Tuning a nanobody against ribosomal protein bL21

A lone glutamate stood out among the mostly uncharged strand residues of this site on bL21, a protein of the bacterial large ribosomal subunit. The binder was a nanobody, numbered sequentially along its chain. Nothing here was measured: every structure and every effect on binding was predicted.

Target: MYIVFEKDGFQYVADKGDVLKLQKIDVPEGEKIIIDKVLLLKDNDNVEIGKPYIEGVKLEAEVVEHGHDPTIIVYKYKRRKNYRRKKGHRQLYTRVKITNVLREE

Starting nanobody: EVQLVESGGGQVETGGSLRLSCQASGSTSSILIVAWFRQRPGKEREFVATILIRLGETTYGSSVKGRFTISRDNAKSTVYLQMNSLKPEDTAVYYCYAILRGSPSWGQGTQVTVSS

Structure prediction before any mutation:
């Protein structure tokens, strides 16, 4: 199933069962979240397309892990001559697994 | 507000090609997704293809996959549908549809007729 959804202003393309990196969500690992901004669902030739979002459709996702982007290196030791040379914002993320498509009414 | 104008429809023989255009005007930066739908005689509107404007990701209906290609030119605010290897069953009114952060928008449609 081909899914397009929006979360925190970003668009994502996924299949059901995919694991995705999203912006940090303050929900414990193993717990579920609801994604309520679904733009498009495609299951073979059955296509639903939003106006902008598909009414009565949500995604259920399970929080798999929390972390930070390993490409953003923050040197923690003061003995480094450039401890603050890379003062990039730490990009916190939450991995979620798309588990279900929920339909209401 | 966004207005969509389809063009490029017409009559073509089986096996021929046509290129449809969907030109957007107005608040075009609000467009998230552009899709083509078609309505064959006596049938409901059916999905043809989509393109995600920011990501460029595309998907197609199974009856047109491999024959049709959707593309975009963001500088011209235009989305194209290249239709190759046309068959009589491709005869329909083709509609452009835009998903916006506001109200969605439909074009008026362009007729495609594929003769035997």
């Amino acid at each position: 199933m081909y899914i397009v959804f929006e979360k925190d202003g970003f668009q994502y393309v996924a299949d059901k069962g995919d694991v995705l990196k999203l912006q940090k969500i303050d929900v414990p690992e193993g717990e579920k979240i609801i994604i309520d901004k679904v733009l498009l669902l495609k299951d073979n030739d059955n296509v639903e397309i939003g106006k902008p979002y598909i009414e009565g459709v949500k995604l259920e996702a399970e929080v798999v892990e929390h972390g930070h982007d390993p490409t953003i290196i923050v040197y923690k030791y003061k003995r480094r001559k450039n401890y603050r040379r890379k003062k990039g914002h730490r990009q916190l993320y939450t991995r979620v697994k798309i588990t279900n498509v929920l339909r209401e009414e | 507000e966004v207005q969509l104008v389809e063009s490029g429809g017409g009559q073509v023989e089986t096996g021929g090609s046509l290129r449809l255009s969907c030109q957007a005007s107005g608040s075009t930066s609000s467009i998230l997704i552009v899709a083509w739908f078609r309505q064959r005689p006596g049938k409901e509107r059916e999905f043809v293809a989509t393109i995600l404007i920011r990501l460029g990701e595309t998907t197609y209906g199974s009856s047109v996959k491999g024959r049709f290609t959707i593309s975009r030119d963001n500088a011209k605010s235009t989305v194209y549908l290249q239709m190759n290897s046309l068959k009589p069953e491709d005869t329909a009114v083709y509609y452009c549809y835009a998903i916006l952060r506001g109200s969605p928008s439909w074009g008026q449609g362009t007729q495609v007729t594929v003769s035997s």

Initially, the binder's CDR2 lay against target Y2, V4, V13 and L40, while CDR1 met target L39. CDR3 spanned target I49 to P52 and reached the glutamate, E6. Each trial mutated the incumbent, the best binder up to that point.

Trial 1. The CDR3 mutation R to L at position 101 was predicted to reduce affinity. Arginine had formed a salt bridge with target E6, whereas leucine only grazed target E6 and Y53, and the pose shifted. Losing the charge pair was the likely cost, and R101 stayed.

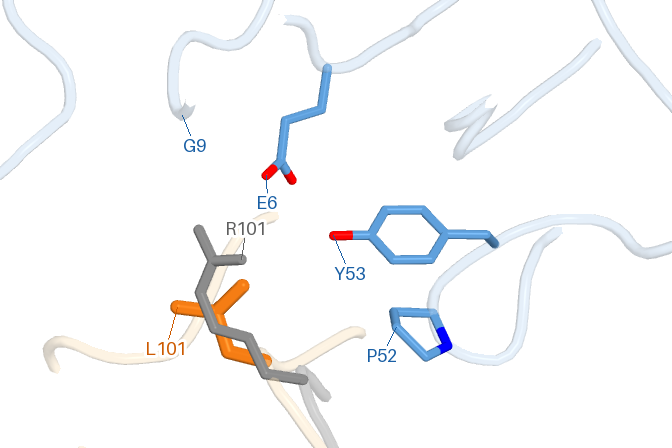
R to L at position 101 near target E6 and Y53, with the old side chain gray, the new one orange and target residues blue. Each close-up shows one of several predicted models, with close polar atoms joined by dashes; the text follows the consensus of the predictions, so the two can differ.

Trial 2. Introducing L to T at position 32, I to Y at 33, I to L at 99 and G to V at 102 brought a steep decline in predicted binding. Binder I33 had rested on target L39, and I99 on target I49 and P52. Reshaping these hydrophobic contacts may have spoiled the fit, but the variant had no reliable pose to inspect.

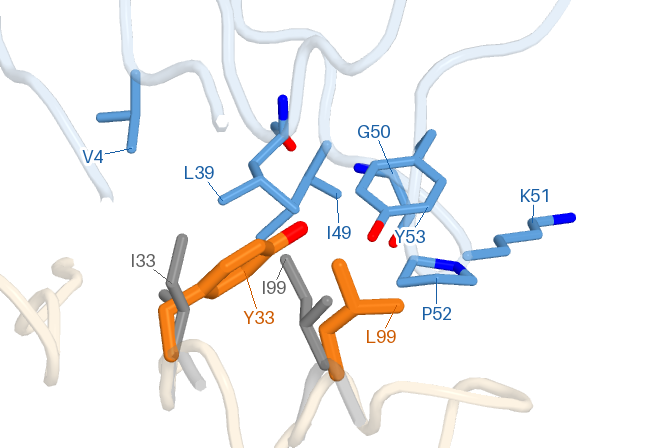
I to L at 99 and I to Y at 33, overlaid on the incumbent's pose near target L39, I49 and P52.

Trial 3. The variant with I to F at position 33, L to Y at 52, Y to L at 97 and G to S at 102 showed far poorer predicted binding. Its placement was uncertain. Rings replaced the aliphatic side chains facing target L39 and V4, while position 97 lost the hydroxyl available for hydrogen bonding. Any of these could have mattered.

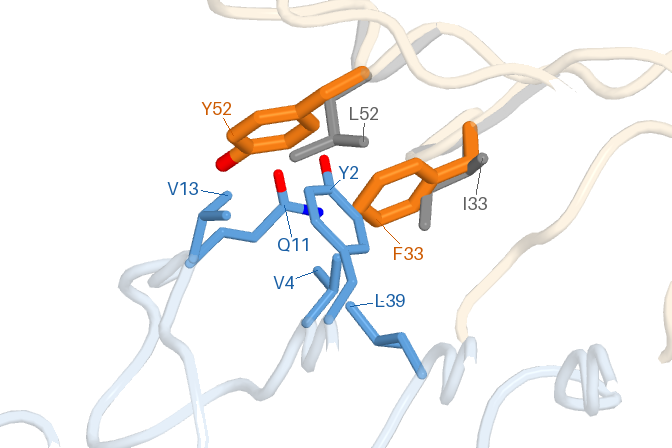
L to Y at 52 and I to F at 33, overlaid on the incumbent's pose near target V4 and L39.

Trial 4. With L to S at position 32, L to I at 52, Y to F at 97 and I to V at 99, the modelled binder gripped much worse. No dependable pose emerged. Most of these mutations were conservative, though phenylalanine could not supply the side-chain hydrogen bond that tyrosine offered the backbone of target G50. No single culprit could be identified.

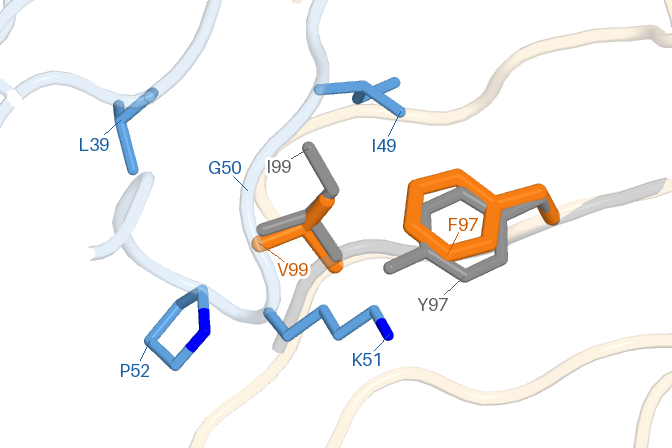
I to V at 99 and Y to F at 97, overlaid on the incumbent's pose near target I49, G50 and P52.

Trial 5. Together, I to V at position 33, T to K at 50, L to Y at 52 and R to Q at 101 sharply reduced predicted affinity. The complex could not be modelled with confidence. The set put a long, charged side chain where threonine had met target L40 and removed the charge paired with target E6, both plausible liabilities.

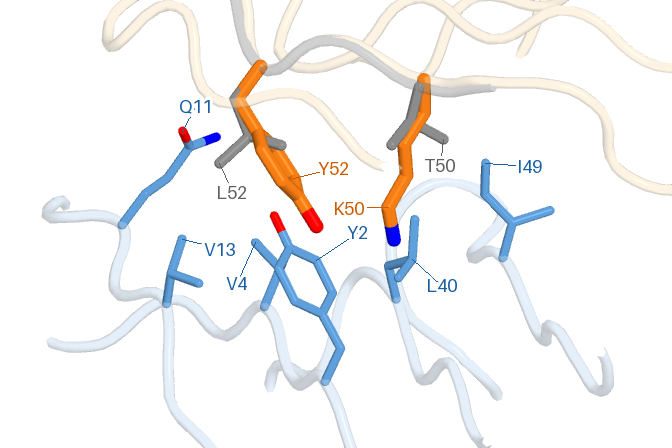
L to Y at 52 and T to K at 50, overlaid on the incumbent's pose near target V4 and L40.

Trial 6. Introducing Y to P at position 97 gave a large drop in predicted binding. Tyrosine had leaned on target I49 and hydrogen-bonded to the backbone of target G50; the variant had no trustworthy pose. Proline lacks both the aromatic ring and the hydroxyl, and may also have distorted the strand leading into CDR3.

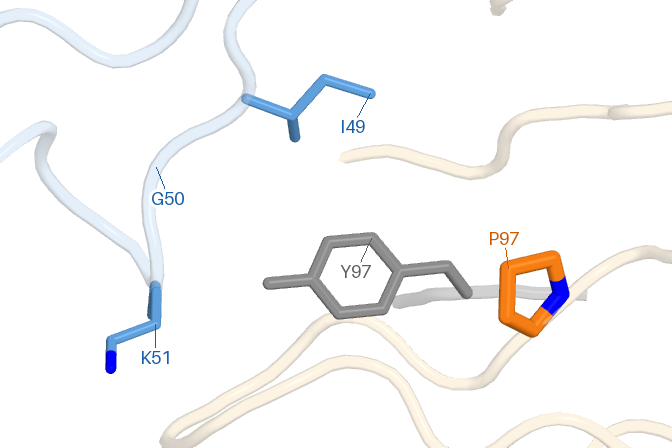
Y to P at 97 beside target I49, G50 and K51.

Trial 7. The CDR2 variant with L to F at position 55 showed much poorer predicted binding. Leucine had only brushed target Q11 and V13, and phenylalanine could not be placed confidently. Such light contacts did not explain so large a loss.

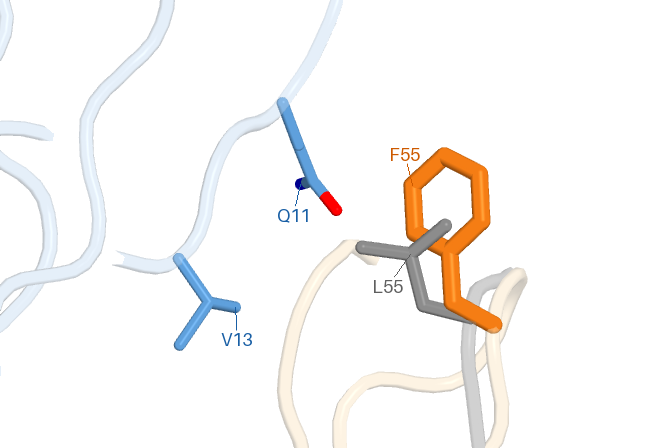
L to F at 55, overlaid on the incumbent's pose near target Q11 and V13.

Trial 8. With L to F at position 52, the binder was predicted to grip far worse. Leucine had nestled against target V4, while the variant's position was unresolved. Both side chains are hydrophobic, so the broad, rigid ring probably fitted the space poorly.

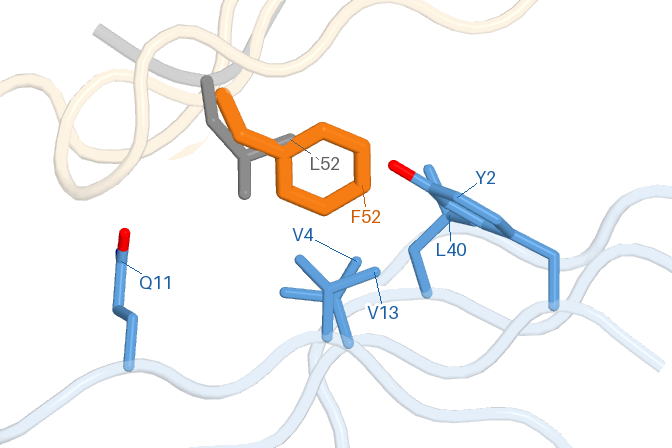
L to F at 52, overlaid on the incumbent's pose near target Y2, V4 and L40.

Trial 9. G to F at position 102 was an affinity-reducing mutation in the prediction. Glycine had skimmed target K51 and P52, and the variant's pose was doubtful. A bulky ring may have disturbed the CDR3 loop, though the contacts could not show this. The starting design remained the incumbent.

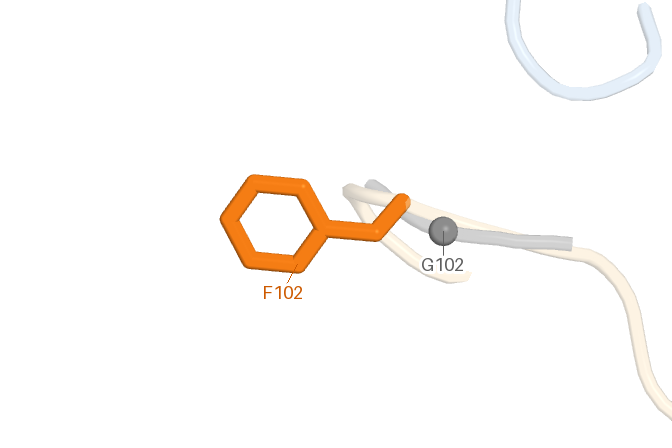
G to F at 102, with no target residue close enough to be drawn.

Trial 10. Introducing T to A at position 50 improved predicted binding. Threonine had pressed against target L40, whereas alanine hardly reached it. Less contact was evidently no handicap: removing a hydroxyl and some bulk beside a hydrophobic residue may have let the surfaces settle together. This variant became the incumbent.

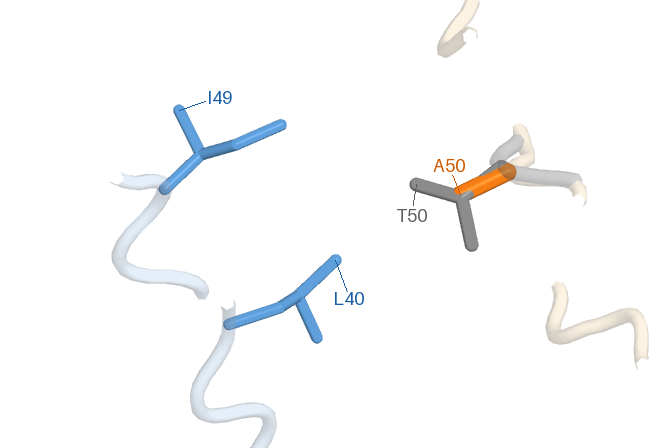
T to A at 50 near target L40 and I49.

Trial 11. Retested alongside A50, the variant with L to F at position 55 showed poorer predicted binding. In the new incumbent, leucine sat firmly against target Q11, but phenylalanine made only glancing contact. Having lost in both backgrounds, the ring seemed less suited to this spot, and L55 stayed.

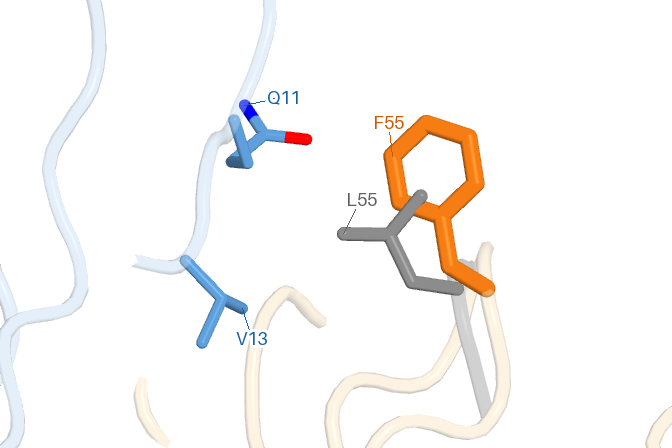
L to F at 55 beside target Q11 and V13.

Trial 12. With I to V at position 99, the modelled binder gripped better. Valine kept the contacts with target I49 and P52, while binder I33 moved from target L39 to L40. Trimming one carbon perhaps eased the packing. V99 was carried forward; its presence in trial 4 illustrated how a losing combination can conceal a useful mutation.

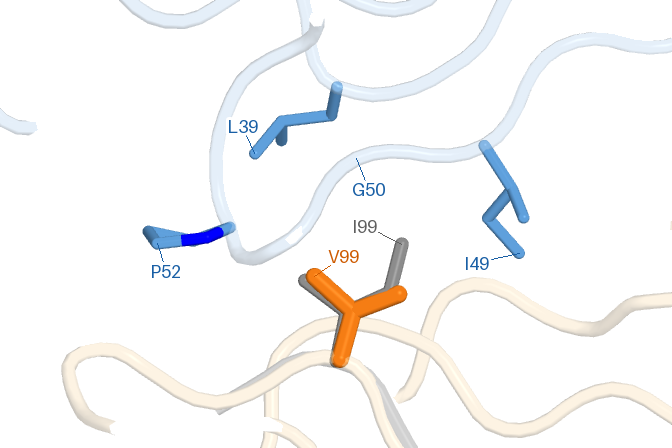
I to V at 99 near target L39, I49 and P52.

Trial 13. Combining L to S at position 32, L to N at 55, L to I at 100 and R to G at 101 greatly reduced predicted affinity. No credible pose was found. Two leucines near target Q11 became small and polar, and the partner of target E6 disappeared. The loss agreed with trial 1 but could not be assigned to position 101 alone.

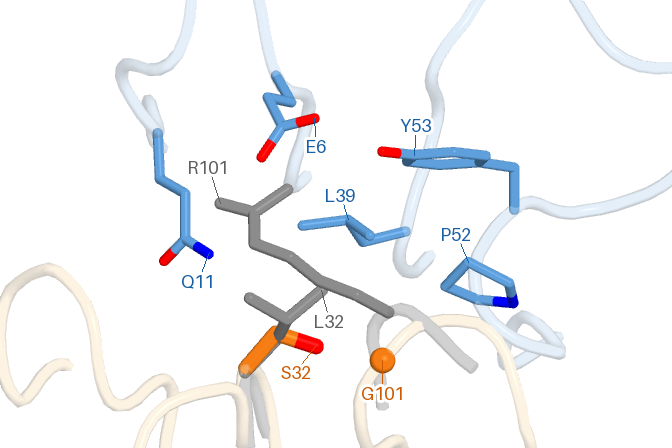
L to S at 32 and R to G at 101, overlaid on the incumbent's pose near target E6, Q11 and L39.

Trial 14. Introducing L to R at position 32, L to E at 52, T to I at 58 and G to L at 102 caused a severe decline in predicted binding. The pose was again uncertain. Charges replaced leucines near hydrophobic target L39 and V4, where shedding water would be costly, although neither mutation was tested separately.

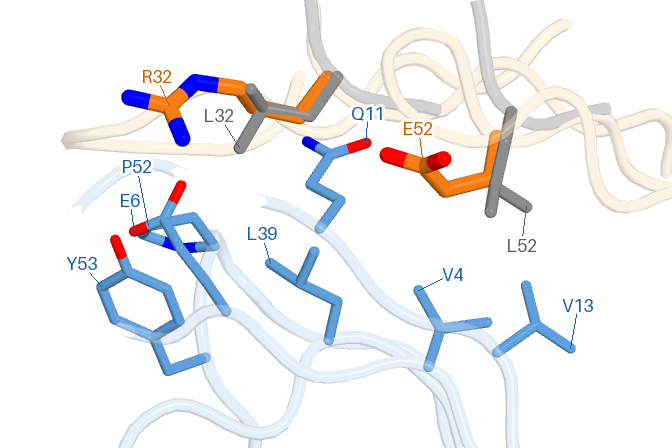
L to R at 32 and L to E at 52, overlaid on the incumbent's pose near target V4, Q11 and L39.

Trial 15. The variant with L to W at position 55, T to V at 59, Y to Q at 97 and G to H at 102 showed far poorer predicted binding. It lacked a reliable pose. Binder T59 had lain against target Y2 and K42. Adding a ring at 55 and removing one at 97 echoed earlier losses, but the effects were inseparable.

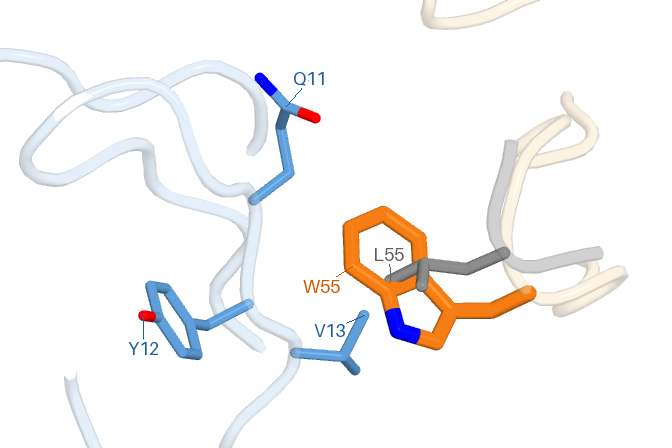
L to W at 55 beside target Q11, Y12 and V13.

Trial 16. With R to S at position 54, G to P at 102, S to G at 103 and P to S at 104, the binder was predicted to grip better. Binder S54 still grazed target Q11, though no longer G9. Light contact with target K51 and P52 passed from position 102 to 103, S104 kept the packing against target K51, and binder I33 returned from target L40 to L39. Relocating proline and glycine may have favored a better CDR3 shape, but no mutation could be credited individually. All four entered the incumbent.

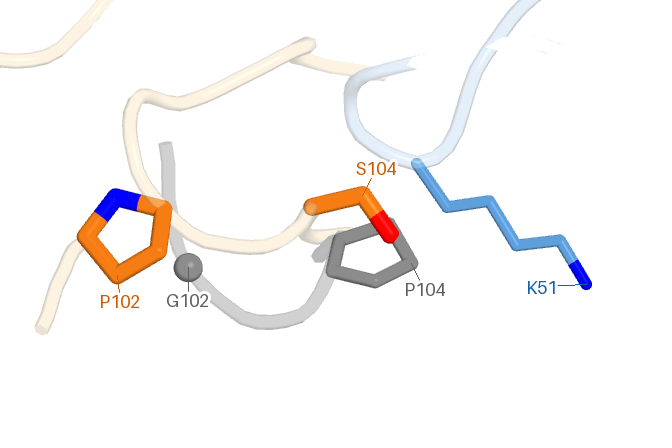
P to S at 104 and G to P at 102 near target K51.

Trial 17. S to T at position 104 lowered predicted affinity. Threonine still met target K51, and binder L32, I33 and R101 gained contacts with target P52, L40 and Y53, respectively. However, binder Y97 lost its hydrogen bond to target G50, and V99 came away from target I49. The added methyl apparently rearranged the interface at a net cost, so S104 stayed.

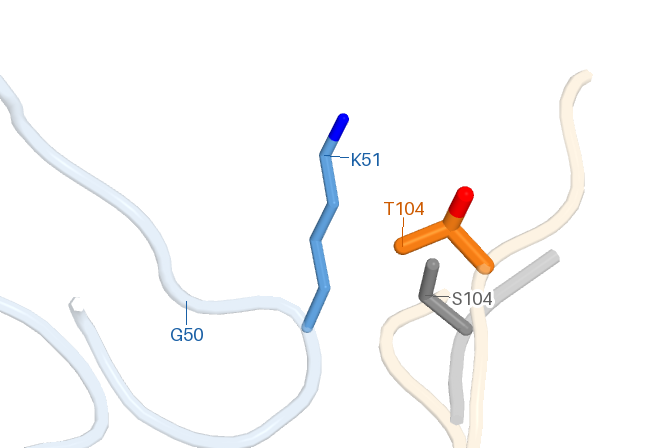
S to T at 104 beside target G50 and K51.

The best design was that of trial 16, carrying A50, S54, V99, P102, G103 and S104. It had a confidently modelled interface and was predicted to bind far better than the starting nanobody.

Final nanobody: EVQLVESGGGQVETGGSLRLSCQASGSTSSILIVAWFRQRPGKEREFVAAILISLGETTYGSSVKGRFTISRDNAKSTVYLQMNSLKPEDTAVYYCYAVLRPGSSWGQGTQVTVSS

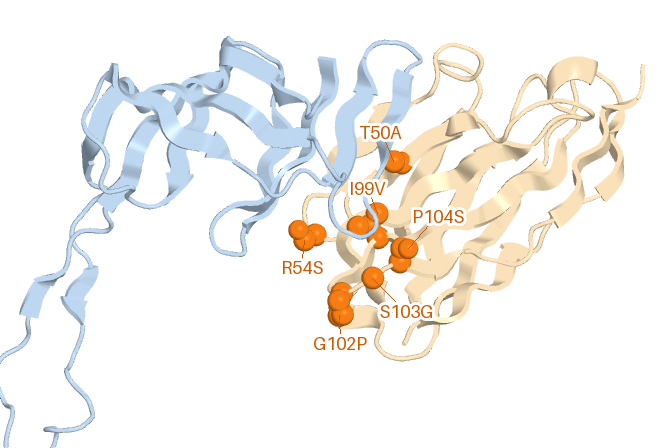
The final complex, with the target pale blue, the binder pale orange and side chains that differ from the start as orange spheres.

For this target, the predictions favored a compact hydrophobic surface with a few polar anchors. Binder R101 supplied a positive charge for target E6, and Y97 offered a ring to target I49 and a hydrogen bond to the G50 backbone. Leucine was preferred to phenylalanine at binder positions 52 and 55, facing target V4 and Q11. Smaller side chains did better at 50, near target L40, and at 99, against target I49 and P52. Beside target K51, serine at 104 beat threonine within the P102–G103 loop.

Other contacts were never tested individually: binder L32 and I33 on target Q11 and L39, E57 and T59 on target V13, Y2 and K42, framework F37 and F47 on target I49, K42 and V47, and hydrogen bonds from framework Y60 and S62 to target K42 and D45. The predictions favored keeping this arrangement and avoiding phenylalanine at 52, 55 or 102, proline at 97, loss of the charge at 101 and, more tentatively, new charges against the hydrophobic strands.